Biochemist: The target is a NUDIX hydrolase from an unclassified Intrasporangium: MSPSDMAGRSGLSAPIGSGEDVVEEWRSHPVLDSRLVFEGLIFDVRRDRVDLGDGGVVTRDYIEHPGAVAVLALREVGGAPHVLLIQQYRHASTGFVWELPAGLLDVAGEPPWQAASRELAEEVDLLADDWHVLADDVTSPGAFGETVRVFLARGLHDVPDADRHERTAEEMTLRPLWVPLDDAVEAALAGRISNSATLVGLLAAHASRSGGWASLRPRDAAWPAREAQAARR

The starting design is a 76-residue minibinder: VAFDDLSDADKALVIPLALLDASYAFDNGLEEDNILVFPIRFWSEDYGEDTDYVVIVTRNDDGSYDYDIYLASDLN

Co-folded model of the target and the binder:
Amino acid sequence: MSPSDMAGRSGLSAPIGSGEDVVEEWRSHPVLDSRLVFEGLIFDVRRDRVDLGDGGVVTRDYIEHPGAVAVLALREVGGAPHVLLIQQYRHASTGFVWELPAGLLDVAGEPPWQAASRELAEEVDLLADDWHVLADDVTSPGAFGETVRVFLARGLHDVPDADRHERTAEEMTLRPLWVPLDDAVEAALAGRISNSATLVGLLAAHASRSGGWASLRPRDAAWPAREAQAARR
Amino acid sequence: VAFDDLSDADKALVIPLALLDASYAFDNGLEEDNILVFPIRFWSEDYGEDTDYVVIVTRNDDGSYDYDIYLASDLN
Repeated sequence: MSPSDMAGRSGLSAPIGSGEDVVEEWRSHPVLDSRLVFEGLIFDVRRDRVDLGDGGVVTRDYIEHPGAVAVLALREVGGAPHVLLIQQYRHASTGFVWELPAGLLDVAGEPPWQAASRELAEEVDLLADDWHVLADDVTSPGAFGETVRVFLARGLHDVPDADRHERTAEEMTLRPLWVPLDDAVEAALAGRISNSATLVGLLAAHASRSGGWASLRPRDAAWPAREAQAARR
Repeated sequence: VAFDDLSDADKALVIPLALLDASYAFDNGLEEDNILVFPIRFWSEDYGEDTDYVVIVTRNDDGSYDYDIYLASDLN
């Protein structure tokens, strides 16, 4: 199905395509003017004037974000795969949410899988032998440039006591829990898990496992969304 | 342009953004001794220029923040 066949039809008359047609394009409309209105510690605010062609020229204020990684740590317990979840209080969401271990890509030059390994060790005292990409997530594309790479980590073992990270006050409240993967997926589908990266990770792991893990990508796989953002800077 | 010379509208943009950054950084354990010190840069449409500032945020025992914002060139 070509893009021209998709134009001008809507509703039930919209074109029927295939999986081959579902390929994102990581390119920008022409940017006529761009100002970094605010450059902060973590968040930058950028104001672009963008030429949408037939849509006219628009102004877009949006937040640039360094990106993040999340880790679905998986091991066998009693012959069943289990995932590590952490419960964390999130005041902005007014709740105690179930999350994957996660952290910012805030170390210059650090490969994302190494950032994920560091965060896994720091938050939950785990190391992993095997790393693969489960999914890439553009979390809130309307105004935030946040991208999250969700990794699968297997071959788990403990950080030795002598090497453990000393946690700050907020980190002291994390509540880790090993959950059978099927039970975590059921919780997600029942509406008991609301964290975006957790939902993406659990459902991607469920789907990938159902296909014998054939869909896993290498830990250093291309990350087009993040690369396109970096190239535009 | 000194921070105090920004318009009220510009200050109303910069202060919440700087404090949002600080809150996020505190949530991620980036502070030392309840203090964050970090640079920001702000483009003022009124002055047509970028200005570098240094923000100091202190988290008090009661959870409130005190902040000060300095022209970065004054601290060199």

Where do they meet?

Structural biologist: The structures and binding changes here are all computational predictions, not experimental observations. The binder's first strand pairs with a target strand, with backbone hydrogen bonds from binder R41 and W43 to target E39 and V37. Binder L17 and I40 rest against target F38. From the first helix, binder D21 hydrogen-bonds to the backbone of the target loop formed by L41, I42 and F43. Binder E45 and R59 add salt bridges to target R47 and E170, respectively.

Biochemist: What does the binder mutation F26W do?

Structural biologist: Computed binding goes down. F26, on the first helix, only grazes target E170, and with tryptophan there the binder cannot be placed reliably. That leaves no new contacts to explain the drop. The starting sequence remains the working design.

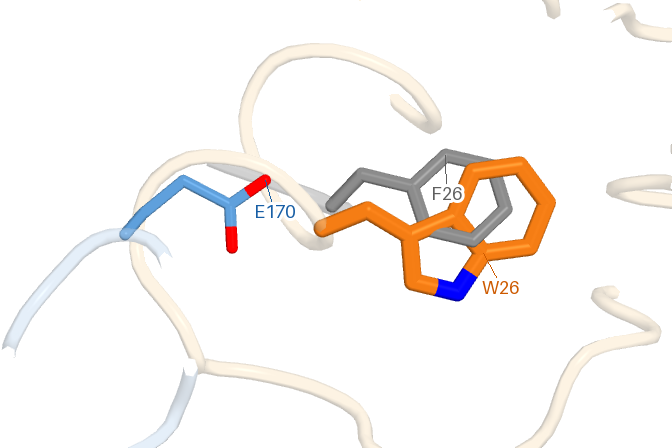
F26W near target E170, with the variant overlaid on the earlier pose, the old side chain gray, the new one orange and the target blue. The close-ups each come from a single predicted structure, whose polar contacts are dashed; the text counts only contacts that most of the models share.

Biochemist: What about F42L, on the first strand?

Structural biologist: That design is expected to be a weaker binder, so F42 stays. The phenylalanine lies against target V37, whereas the leucine variant has no dependable pose. A flat aromatic ring may support the paired strand better than a branched side chain, though that is an inference.

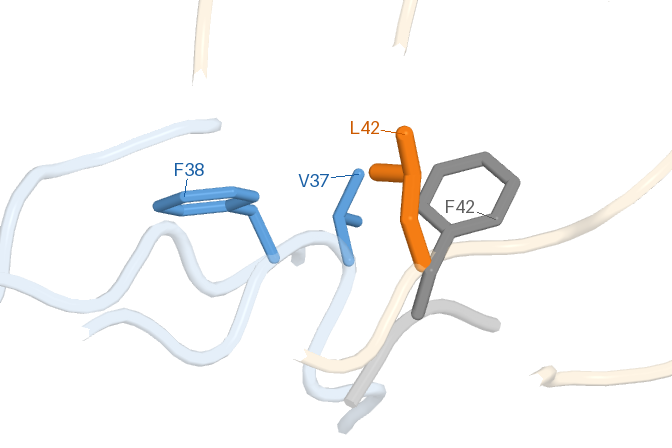
F42L with target V37 and F38.

Biochemist: How does N28Q fare?

Structural biologist: Predicted affinity increases, and Q28 enters the working design. On the first helix, asparagine hardly reaches target L104, while glutamine, one methylene longer, settles against it. Binder Y24 also trades its contact with target F43 for packing and a hydrogen bond with target H65, and binder D27 gains a salt bridge to target R90. The benefit may come from both the longer reach and these neighboring adjustments.

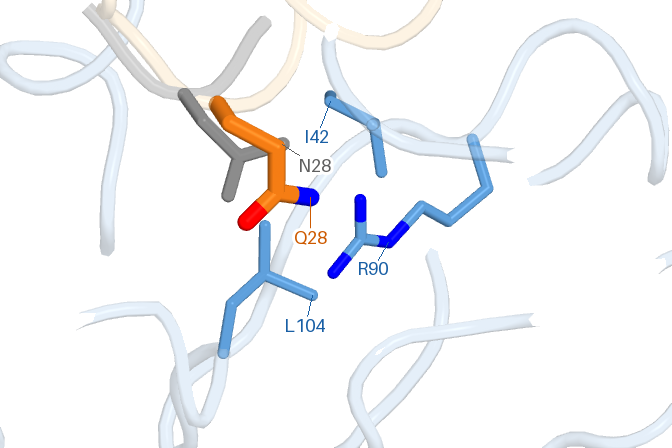
N28Q with target I42, R90 and L104.

Biochemist: And V1G, at the binder's N-terminus?

Structural biologist: Predicted affinity decreases, so the valine is retained. V1 has no consistent contact with the target, yet the glycine variant's placement becomes uncertain. The contacts do not account for this result.

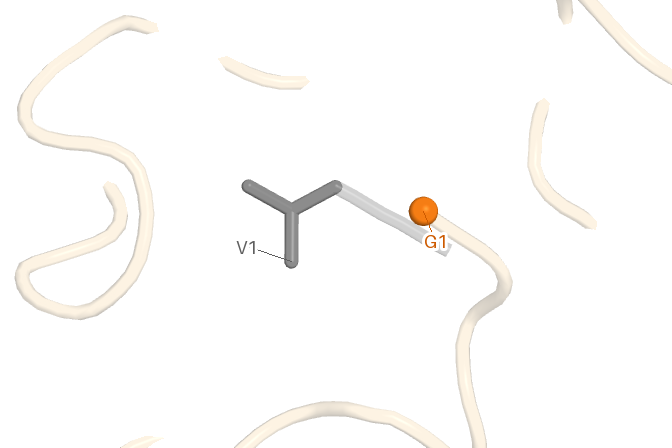
V1G overlaid on the earlier pose, with no target residue near enough to draw.

Biochemist: What happens with D50S, on the second strand?

Structural biologist: Computed binding goes up, and S50 is carried forward. Aspartate and serine both just brush target L36, so the contacts offer no clear cause. Removing a charge near a hydrophobic side chain could reduce the cost of shedding water, but that is conjecture.

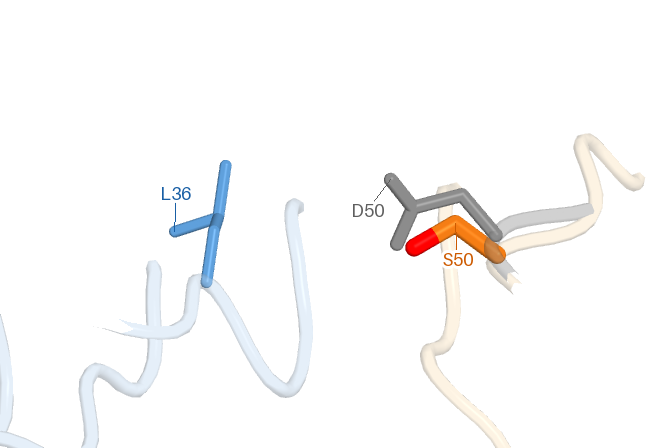
D50S beside target L36.

Biochemist: What comes of L13Q/F26W, both on the first helix?

Structural biologist: This is expected to be a stronger binder, and both mutations join the working design. Position 13 skims target V37 before and after. F26 has no stable target contact at this stage, and W26 only just reaches target E170. Elsewhere, binder E32 comes to rest on target T168, and binder E31 is no longer close to target E170, which may ease repulsion between the two acids. Neither mutation can take the credit separately. F26W alone lowers computed binding in the starting design, so either its effect depends on context or L13Q outweighs it.

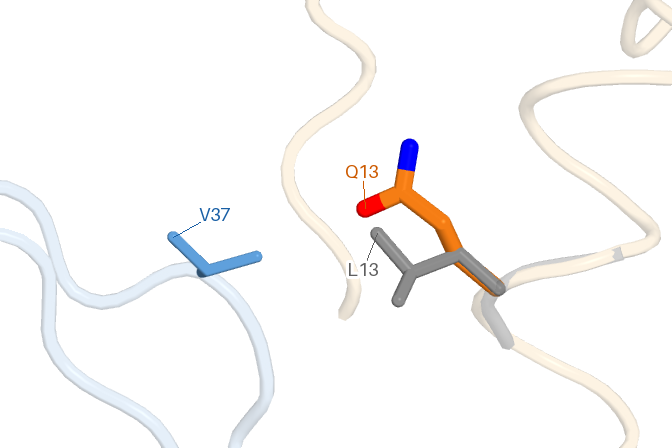
L13Q beside target V37.

Biochemist: Back on the first strand, what does R41H do?

Structural biologist: Computed binding goes down sharply, and R41 stays. Histidine keeps the backbone hydrogen bond to target E39 and adds packing against target L36 and E39. Binder Y24 also picks up target F43 and L104, while binder V14 loses target F38. Extra contacts are thus no guarantee of higher predicted affinity. A ring here may shift the binder unfavorably, or arginine's positive charge may be useful near the acidic target E39.

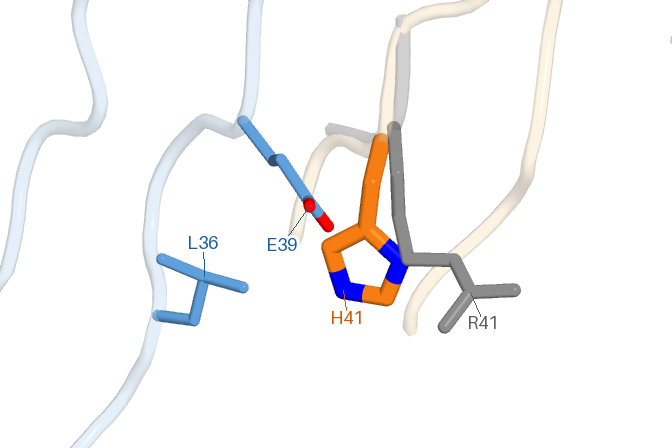
R41H with target L36 and E39.

Biochemist: And next door, F42Y?

Structural biologist: Predicted affinity is essentially unchanged, so the working design keeps F42. Either ring makes only marginal contact with target V37, although binder V14 loses its packing against target F38 in the variant. Set beside the leucine result, this suggests that an aromatic ring suits the position and the hydroxyl adds little.

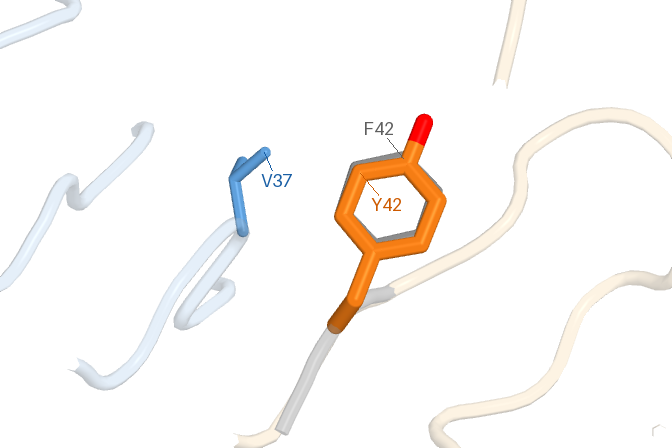
F42Y beside target V37.

Biochemist: What if E32D shortens an acidic side chain in the binder's loop?

Structural biologist: Computed binding holds about level, and the mutation is not adopted. Aspartate preserves glutamate's packing against target T168 and adds a hydrogen bond to it, but also sits near the negative charge of target E171. The new bond and the repulsion may roughly cancel.

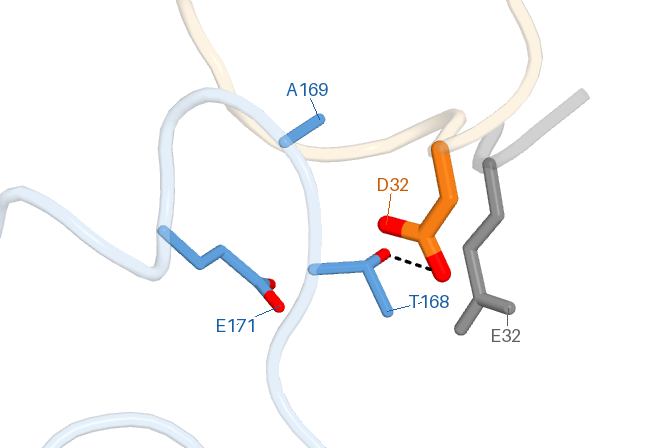
E32D with target T168, A169 and E171.

Biochemist: In the same loop, what about L30A?

Structural biologist: Predicted affinity increases, and A30 becomes part of the working design. Leucine presses against target I42, whereas alanine touches target I42, L104 and D106 only lightly. Binder E32 also gives up its packing with target T168. Lost contacts do not readily explain a gain, but the leucine may crowd this spot, with a methyl group letting the surfaces fit more easily.

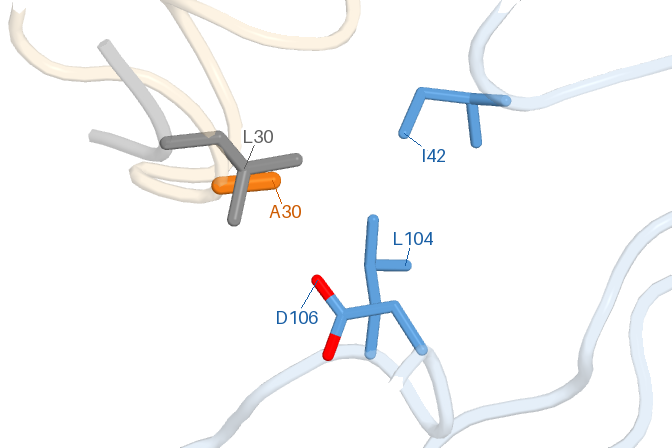
L30A with target I42, L104 and D106.

Biochemist: With A30 in place, how does F42Y fare?

Structural biologist: There is again no appreciable change in computed binding, and F42 remains. Both side chains still just graze target V37, so tyrosine appears tolerated in both backgrounds without offering an advantage.

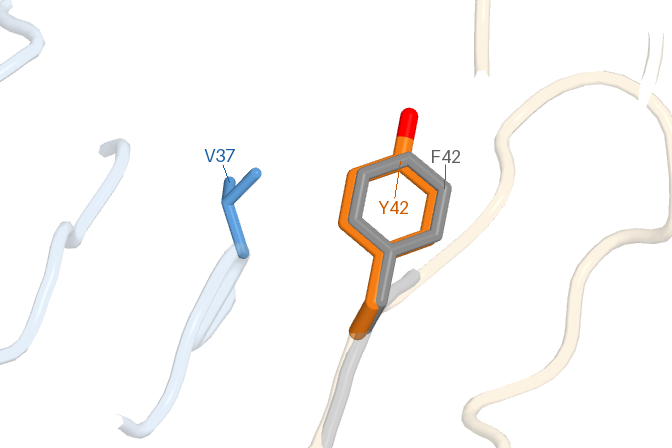
F42Y in the A30 design, beside target V37.

Biochemist: What does L17W/W43D do?

Structural biologist: The pair is expected to make a weaker binder, and neither mutation is kept. On the helix, W17 retains leucine's contacts with target F38 and V45 and also reaches target F43. On the strand, D43 maintains the packing and backbone pairing with target V37, but replaces tryptophan's packing against target R35 with a salt bridge and a backbone hydrogen bond. Binder F42 closes onto target V37, while binder V14 loses target F38. An exposed salt bridge may be a poor substitute for a broad ring against arginine, or W17 may be too bulky. This design cannot separate the two.

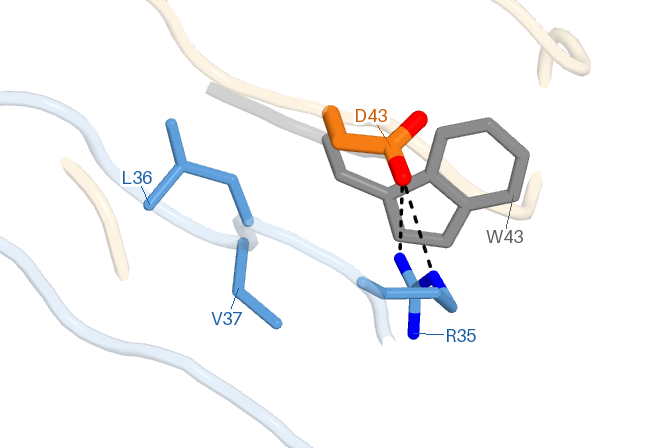
W43D with target R35, L36 and V37.

Biochemist: And T58V, on the second strand?

Structural biologist: Predicted affinity stays about the same, and T58 is left in place. Neither residue makes lasting contact with the target, so swapping a hydroxyl for a methyl on a similarly shaped side chain plausibly matters little to the interface.

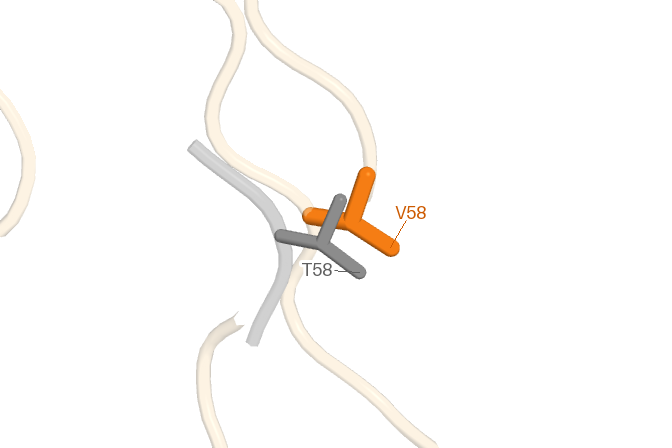
T58V, with no target residue near enough to draw.

Biochemist: What is the result of E32R/R41Y?

Structural biologist: Predicted affinity decreases steeply, so both are set aside. In the working design, binder E32 hydrogen-bonds to target H165 while lying near the like-charged target E171. Arginine might seem a natural partner for that acid, but R32 finds no steady contact at all. Binder Y41 leans on target R35 and L36, and the backbone hydrogen bond to target E39 disappears. Either mutation could be responsible, although the R41H result makes a ring at position 41 suspect.

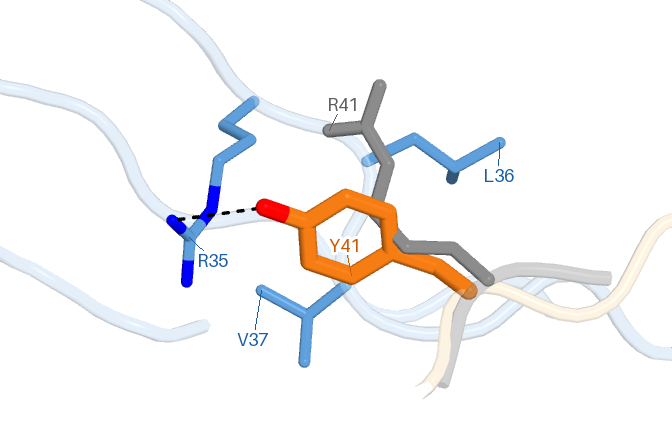
R41Y with target R35, L36 and V37, the old binder overlaid on the new pose.

Biochemist: What about A25W, on the first helix?

Structural biologist: Computed binding goes down by a wide margin, and A25 stays. Alanine sits against target I42. Tryptophan contacts both target L41 and I42, but binder Y24 loses its packing with target H65, and binder E32 loses its hydrogen bond to target H165 along with its proximity to target E171. The large ring probably wedges the helix away from its other partners.

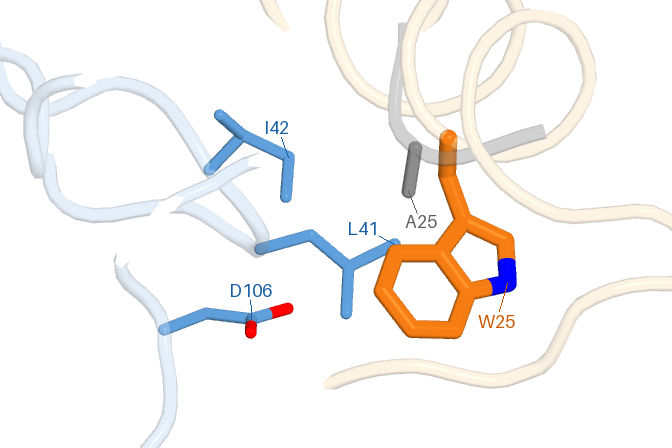
A25W with target L41, I42 and D106.

Biochemist: Which design comes out best overall?

Structural biologist: The one carrying L13Q/F26W/N28Q/L30A/D50S: VAFDDLSDADKAQVIPLALLDASYAWDQGAEEDNILVFPIRFWSEDYGESTDYVVIVTRNDDGSYDYDIYLASDLN

It is expected to be a much stronger binder than the starting design, and its interface is predicted with confidence.

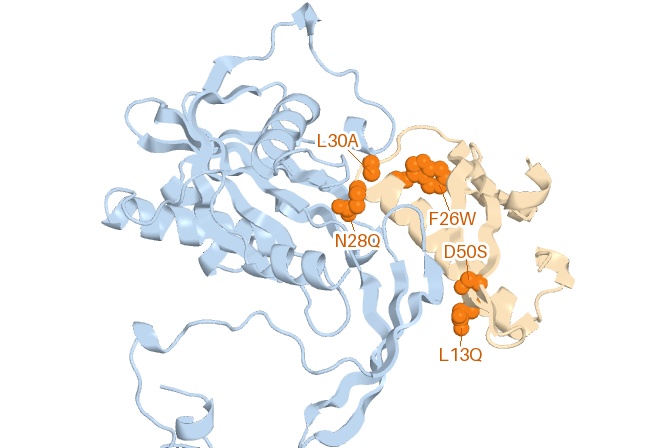
The whole final complex, with the target pale blue, the binder pale orange and the side chains of L13Q/F26W/N28Q/L30A/D50S as orange spheres.

Biochemist: So what does this target want from a binder?

Structural biologist: The predictions favor a strand paired with the target's backbone at V37 and E39, with arginine at binder position 41, an aromatic ring at 42 and probably tryptophan at 43. Hydrophobic binder residues V14, L17, A18 and I40 surround target F38, while binder L20 and F38 cover target F43 and L41. Binder D21 holds the backbone of that target loop, and binder Y24 and E32 hydrogen-bond to target H65 and H165. Salt bridges join binder D27, E45 and R59 to target R90, R47 and E170, respectively. Many of these positions are never mutated, so their importance is inferred from the modelled structure.

Size appears to matter locally. The predictions favor glutamine's reach at binder position 28, toward target L104, but a small alanine at positions 25 and 30, beside target I42. They argue against bulk at those two alanines, a ring at 41 and leucine at 42, and against adding contacts in one place at the expense of the fit elsewhere.